# Mutating a nanobody against a Streptomyces STAS domain protein

The target was a STAS domain-containing protein from Streptomyces.

Target sequence: MRWESETFVQVRRHSRVFEVVVRGEIDYDESDLLGAAWDEADEYDMPATVVDLTGLTFGDSQLLRSLLDARRRHQANGRVFVLLGPLQESVTRLLTISGTLEHFTLTNSRAEAVRTTGGW

Starting nanobody, numbered sequentially rather than by an antibody scheme: EVQLVESGGGLVQPGGSLRLSCAASGFTIDSGTMGWFRQAPGQEREFVALITGLRGSTDYSDSAKGRFTISRDNAKNTVYLQMNSLKPEDTGVYFCAAAEEITFGSRRDLFDYWGQGTQVTVSS

Here is the predicted structure of the unmutated complex.
């Protein structure tokens, strides 16, 4: 998979939160991008991960599978896993139609995410 | 202050190999992202390869995949680019670049620091 598109993932370490910032589109061609980020999250093993999806413009079943995988990894060792919106319409529709929106802790502001994780 | 110093460039025949090195100071190479870009005359800098994070995840441009290998030696704080099966199209100045963030992306503007470049010329 080439990384030359507008799509990128950056990770930022705070005192309690491993922040994952996603920009652009996630489909089959970008599926390994998020997996690599989840591997880094596992390596640092911080109390919480916040996934900033506010700049995600498109996602399909690969995005969904990746998010569910990340949630599963975090549940396995007691780490908190939070999505940060607001989500763009196409992403909201994906999660709603697939019936998975309720499986995630979704916050719609930085302040809400901070309250949910107990600190940043 | 971050300094990146490339070496290992030179003149090589098509099909040949070169190994580039980038020695970093003022920056711990496994705390963020290290990459290689190249620039042919009259062209913009283009992504070649990156290595990022504690796990050392890698990615390559389509033109580099299968022929080039990025690697690093954390003890020497040095990143490498092994270039095999070189073609005339690989000719250009190769730049080492670094990003403070662990970055999974090849955009030039994600990289904060740049070396001076080393010339690679592939010709018969």

Nothing was measured in a lab: every structure and outcome here is a computer prediction.

## Round 1: Ser31 to Ala and Ser106 to Gly

The nanobody's Ser31, in CDR1, made a backbone hydrogen bond to target Arg13, while Ser106 in CDR3 grazed target Trp3. Against the starting design, the double mutation likely lost on predicted binding and was dropped. Neither new residue kept a steady contact, though either could have caused the loss.

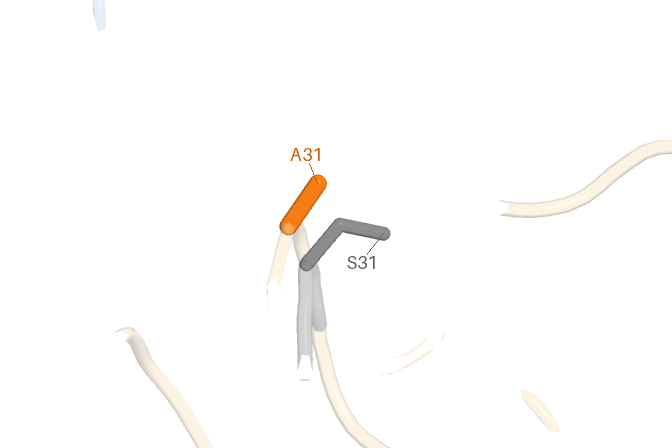
Ser31 to Ala, with the old side chain in gray and the new one in orange; target residues, blue in close-ups, are too distant to appear here. Each close-up shows one of several predicted models, with close polar atoms joined by dashes; the description keeps to bonds found in a majority of the models.

## Round 2: Leu54 to Arg

Leu54 in CDR2 rested against target Glu43 and Tyr44 and made a backbone hydrogen bond to Glu40. Compared with the starting design, the Arg variant ranked higher for predicted binding and was carried forward. Its contacts were the same, so the benefit may have come from placing a positive charge beside this acidic helix.

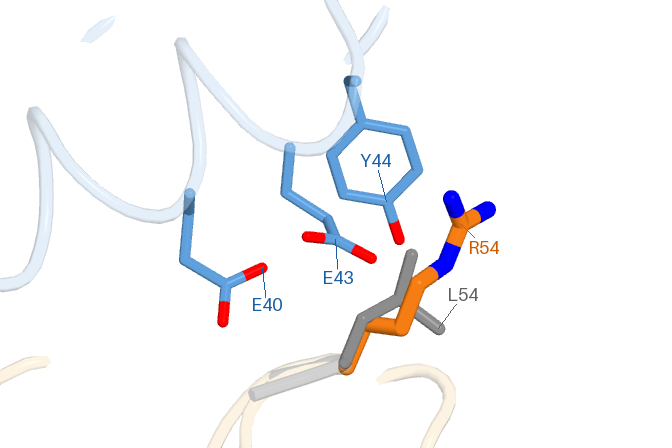
Leu54 to Arg, with target Glu40, Glu43 and Tyr44.

## Round 3: Ile102 to Phe

Ile102 in CDR3 packed against Val11 on a target strand, and their backbones shared a hydrogen bond. The computed verdict on Phe was a loss, so Ile stayed. The ring kept those contacts and reached target Arg13, Glu40 and Tyr44, but other contacts vanished, including the salt bridge from nanobody Glu101 to target Arg12. Its bulk probably unsettled its neighbors.

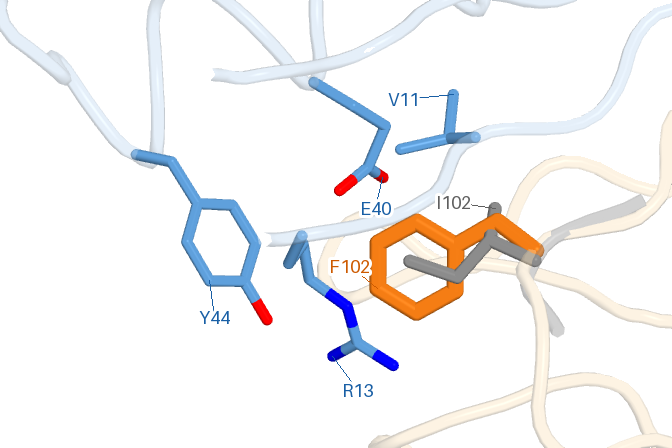
Ile102 to Phe, with target Val11, Arg13, Glu40 and Tyr44.

## Round 4: Gly53 to Arg and Arg108 to Tyr

Gly53 in CDR2 just brushed target Glu40, and Arg108 in CDR3 had no lasting contact. Introduced into the best design so far, the pair produced a large loss in predicted binding. The nanobody could no longer be placed reliably on the target. Position 53 may lack room for a side chain, but the two mutations were not separated.

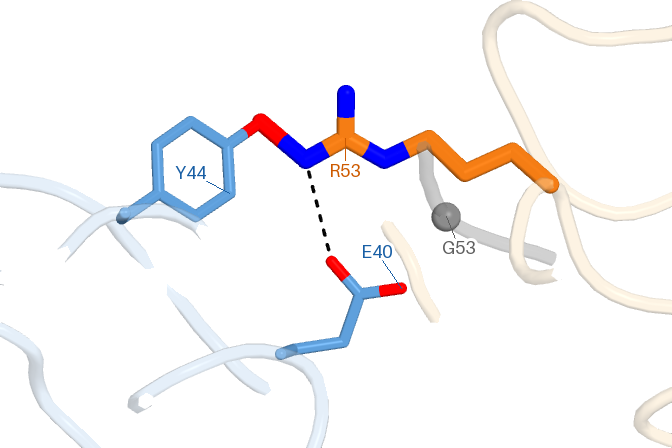
Gly53 to Arg, with target Glu40 and Tyr44.

## Round 5: Ile102 to Asp

This mutation put a charge where the nanobody's Ile102 lay against target Val11. For predicted binding, it was a long step backward from the best design so far. No dependable complex emerged. Asp presumably gave up hydrophobic packing while bringing a negative charge near target Glu40.

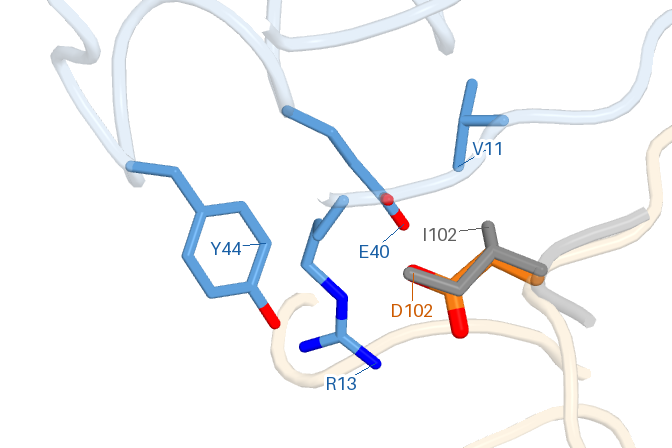
Ile102 to Asp, with target Val11, Arg13, Glu40 and Tyr44.

## Round 6: Glu101 to His and Leu110 to Trp

In CDR3, Glu101 hydrogen-bonded to target Gln10 and formed a salt bridge with Arg12, while Leu110 leaned on target Phe8. Together, the mutations badly hurt modelled binding and were discarded.

His101 kept the hydrogen bond but not the salt bridge, and Trp110 found no steady partner. Either change could have mattered. Contacts also shifted elsewhere, and new salt bridges from nanobody Arg55 and Glu100 evidently did not compensate.

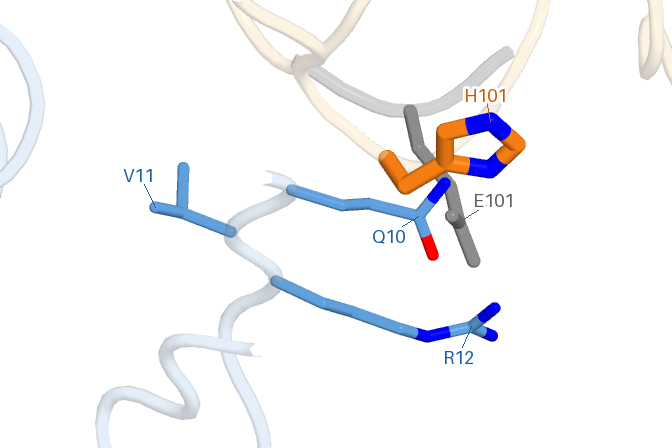
Glu101 to His, with target Gln10, Val11 and Arg12.

## Round 7: Arg55 to Gly

Arg55 in CDR2 lay across target Asp39, Glu40 and Glu43, with a backbone hydrogen bond to Glu40. Against the best design so far, Gly was predicted to lose heavily on binding. The bound arrangement became uncertain, perhaps because removing the side chain both erased packing and loosened the loop.

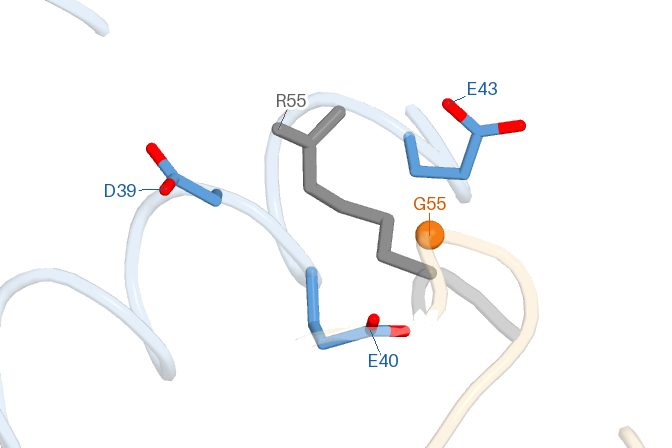
Arg55 to Gly, with target Asp39, Glu40 and Glu43.

## Round 8: Thr52 to Ser and Glu100 to Lys

Thr52 in CDR2 made only glancing contact with target Glu40, and Glu100 in CDR3 had no consistent partner. The predicted verdict was a gain, and both mutations were kept.

The contacts did not explain it: Ser52 and Lys100 added none, and nanobody Ser31 lost its bond to target Arg13. A more positive charge may suit this acidic target, but neither mutation can be credited alone.

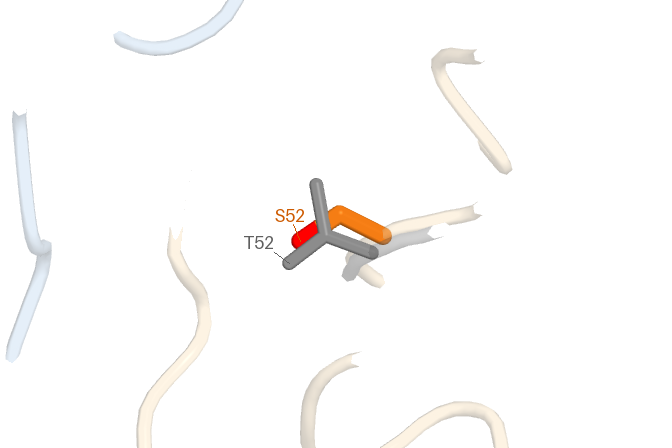
Thr52 to Ser, with no target residue near enough to be drawn.

## Round 9: Phe104 to Leu

Phe104 in CDR3 paired its backbone with target Val9 and nestled among Val9, Leu33, Ala36 and Ala37. Placed in the best design so far, Leu produced a large drop in predicted binding. No trustworthy placement remained, suggesting that this hydrophobic patch between strand and helix needs the broad aromatic ring.

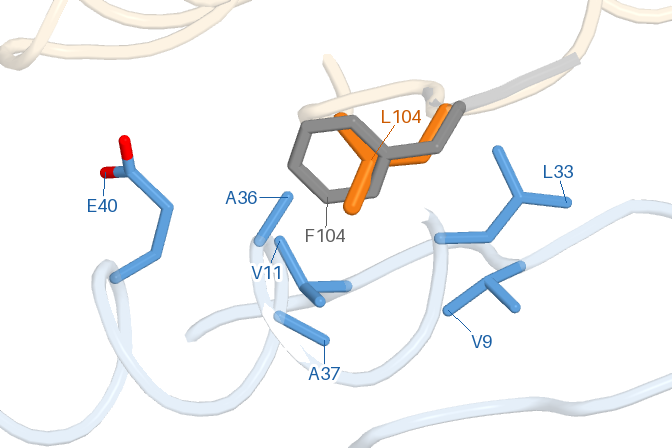
Phe104 to Leu, with target Val9, Val11, Leu33, Ala36, Ala37 and Glu40.

## Round 10: Arg55 to Glu

This mutation reversed the charge of nanobody Arg55, which sat on target Asp39, Glu40 and Glu43. In terms of expected binding, it was a step backward, and Arg stayed. Glu55 preserved the packing and backbone hydrogen bond, but its negative charge lay close to target Glu43, making repulsion the likely cost.

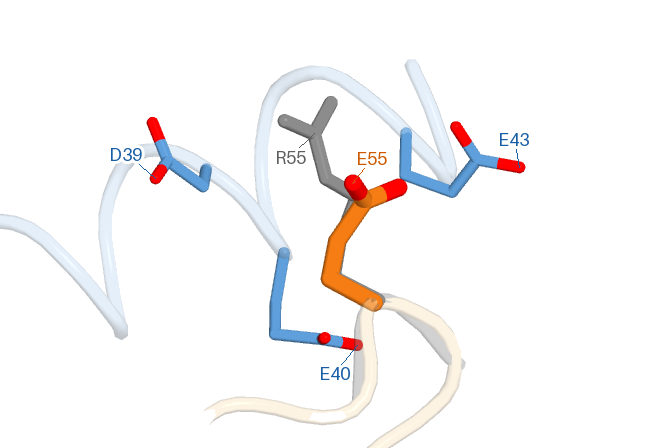
Arg55 to Glu, with target Asp39, Glu40 and Glu43.

## Round 11: Arg55 to Val

Here nanobody Arg55, still against those three acidic target residues, gave way to a short, uncharged side chain. Benchmarked against the best design so far, the Val variant ranked higher for predicted binding and took its place.

Val55 held the same contacts, while nanobody Glu101 and Ile102 gained packing against target Arg12 and Glu40, respectively. Compact nonpolar packing apparently mattered more here than a complementary charge.

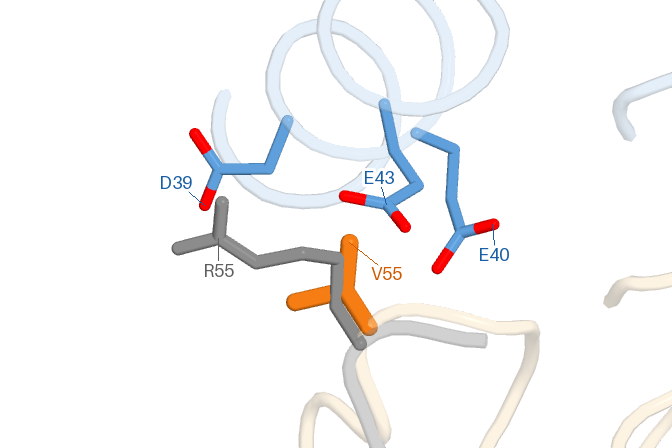
Arg55 to Val, with target Asp39, Glu40 and Glu43.

## Round 12: Val55 to Asn and Thr103 to Ser

Nanobody Val55 covered target Asp39, Glu40 and Glu43, while Thr103 in CDR3 packed against and hydrogen-bonded to target Gln10. The pair severely hurt computed binding and was set aside.

Asn55 added hydrogen bonds to target Glu40 and the Asp39 backbone but stopped packing against Asp39. Ser103 only skimmed target Val9 and Gln10. Losses at either site may have outweighed the new bonds.

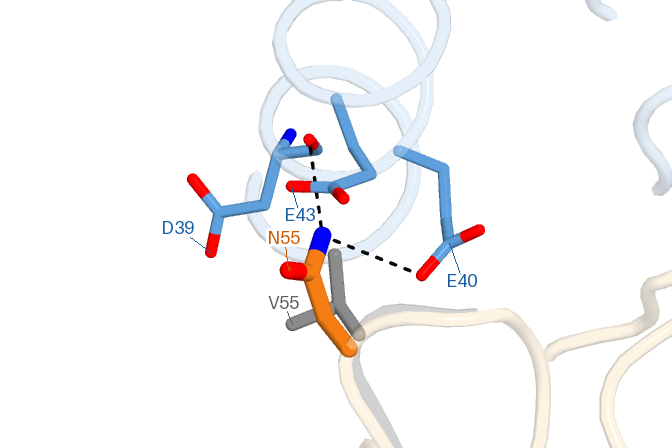
Val55 to Asn, with target Asp39, Glu40 and Glu43.

## Round 13: Arg107 to Tyr

Arg107 in CDR3 rested on target Glu6 and Phe8. Against the best design so far, Tyr likely lost on modelled binding. It made only faint contact with target Trp3 and Glu6, so the mutation probably sacrificed both the Phe8 packing and a favorable charge near Glu6.

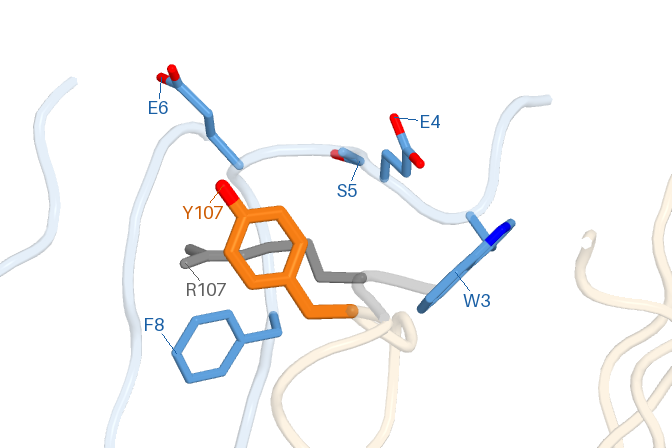
Arg107 to Tyr, with target Trp3, Glu4, Ser5, Glu6 and Phe8.

## Round 14: Ile102 to Leu

Nanobody Ile102 now touched target Glu40 as well as Val11. Its isomer Leu ranked lower for predicted binding than the best design so far.

Leu102 kept the same contacts, but its neighbors Glu101 and Thr103 lost their salt bridge to target Arg12 and hydrogen bond to target Gln10. A restored bond from nanobody Ser31 to target Arg13 did not make up the difference. Ile's branching next to the backbone may help align this stretch with the target strand.

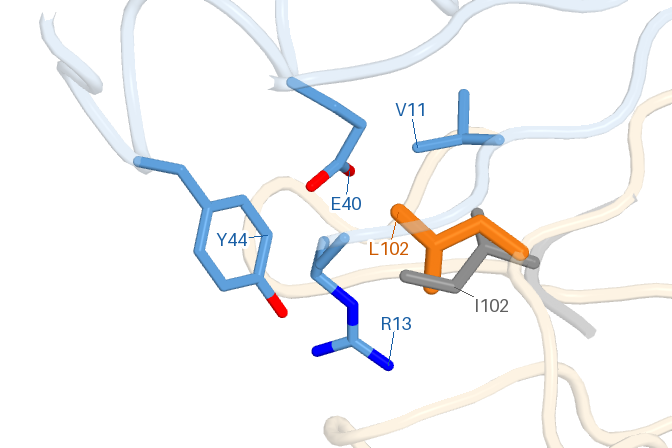
Ile102 to Leu, with target Val11, Arg13, Glu40 and Tyr44.

## Round 15: Phe104 to Leu alongside Val55

With Val55 in the nanobody, Phe104 contacted target Glu40 in addition to Val9, Leu33, Ala36 and Ala37. The computed verdict on Leu in this setting was a large loss.

Leu104 retained the backbone bond and packing at target Val9, Ala36 and Ala37, but no longer reached Leu33 or Glu40. That supported the idea that Leu underfills the patch.

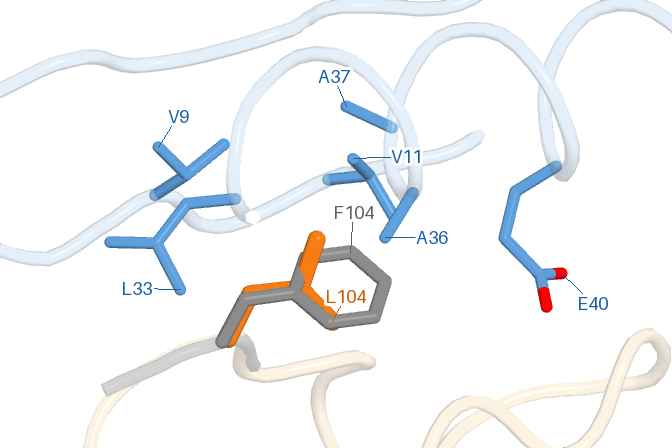
Phe104 to Leu, with target Val9, Val11, Leu33, Ala36, Ala37 and Glu40.

## Round 16: Val55 to Ile

This mutation added one carbon where nanobody Val55 met target Asp39, Glu40 and Glu43. For predicted binding it was neither a gain nor a loss, so Val remained. Ile55 made the same contacts, and nanobody Arg108 picked up a backbone hydrogen bond to target Glu4. Either branched side chain seemed sufficient.

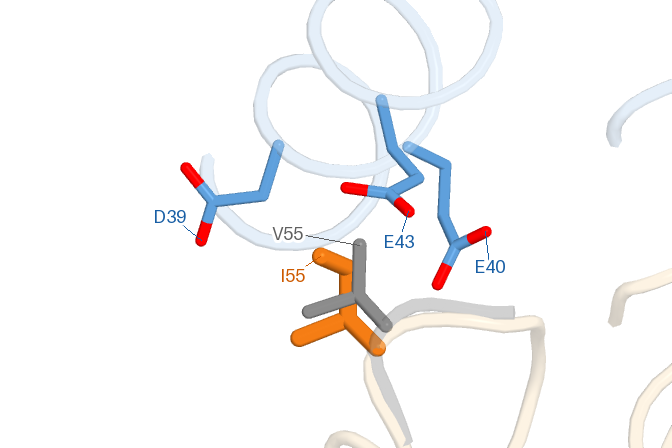
Val55 to Ile, with target Asp39, Glu40 and Glu43.

## Round 17: Gly53 to Asp

Nanobody Gly53, lightly touching target Glu40, was this time mutated alone. Asp was a major step backward in predicted binding from the best design so far, leaving no reliable complex to inspect. Crowding, backbone strain or repulsion from Glu40 could each be responsible.

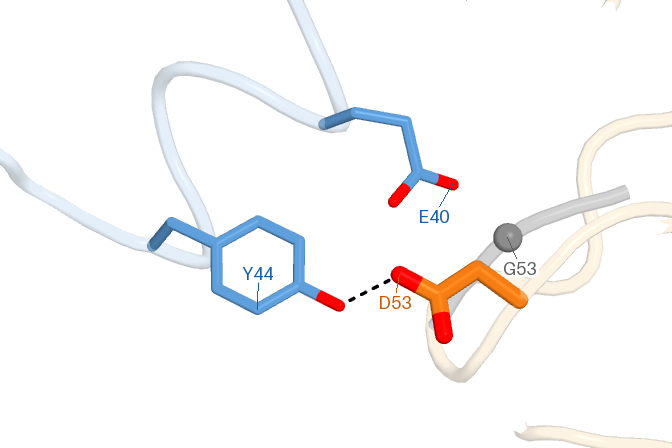
Gly53 to Asp, with target Glu40 and Tyr44.

## The final design: Thr52 to Ser, Leu54 to Arg, Arg55 to Val and Glu100 to Lys

The best design overall came from round 11 and ranked far above the start for predicted binding.

Final sequence: EVQLVESGGGLVQPGGSLRLSCAASGFTIDSGTMGWFRQAPGQEREFVALISGRVGSTDYSDSAKGRFTISRDNAKNTVYLQMNSLKPEDTGVYFCAAAKEITFGSRRDLFDYWGQGTQVTVSS

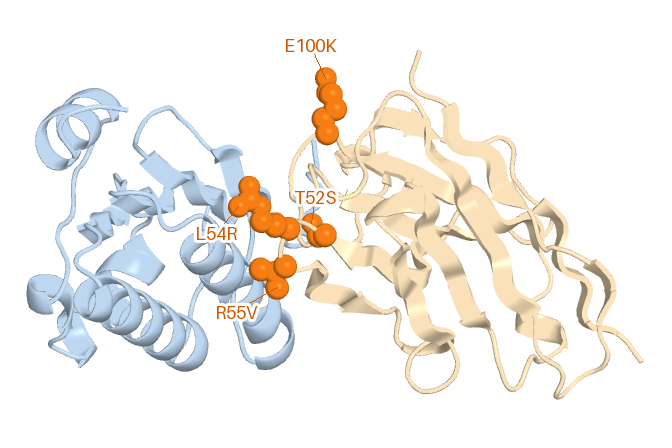
The final complex, with the target in pale blue, the nanobody in pale orange and the side chains that differ from the start as orange spheres.

## What this target wants from a binder

The predictions favored a CDR3 that pairs its backbone with target Val9 and Val11. Within it, they preferred aromatic Phe104 for the hydrophobic patch and branched Ile102 against target Val11. Supporting contacts ran from nanobody Glu101 to target Arg12, Thr103 to target Gln10, Ser106 and Arg107 to target Glu6, and Arg107 and Leu110 to target Phe8. Of these supporting residues, only Arg107 was mutated alone.

Against the target's acidic helix, the predictions favored positive Arg at nanobody position 54, nonpolar Val or Ile at 55, and Gly left at 53. They disfavored acidic residues at 53, 55 or 102, Gly at 55, Phe at 102, and even the seemingly mild swap to Leu at 102 or 104.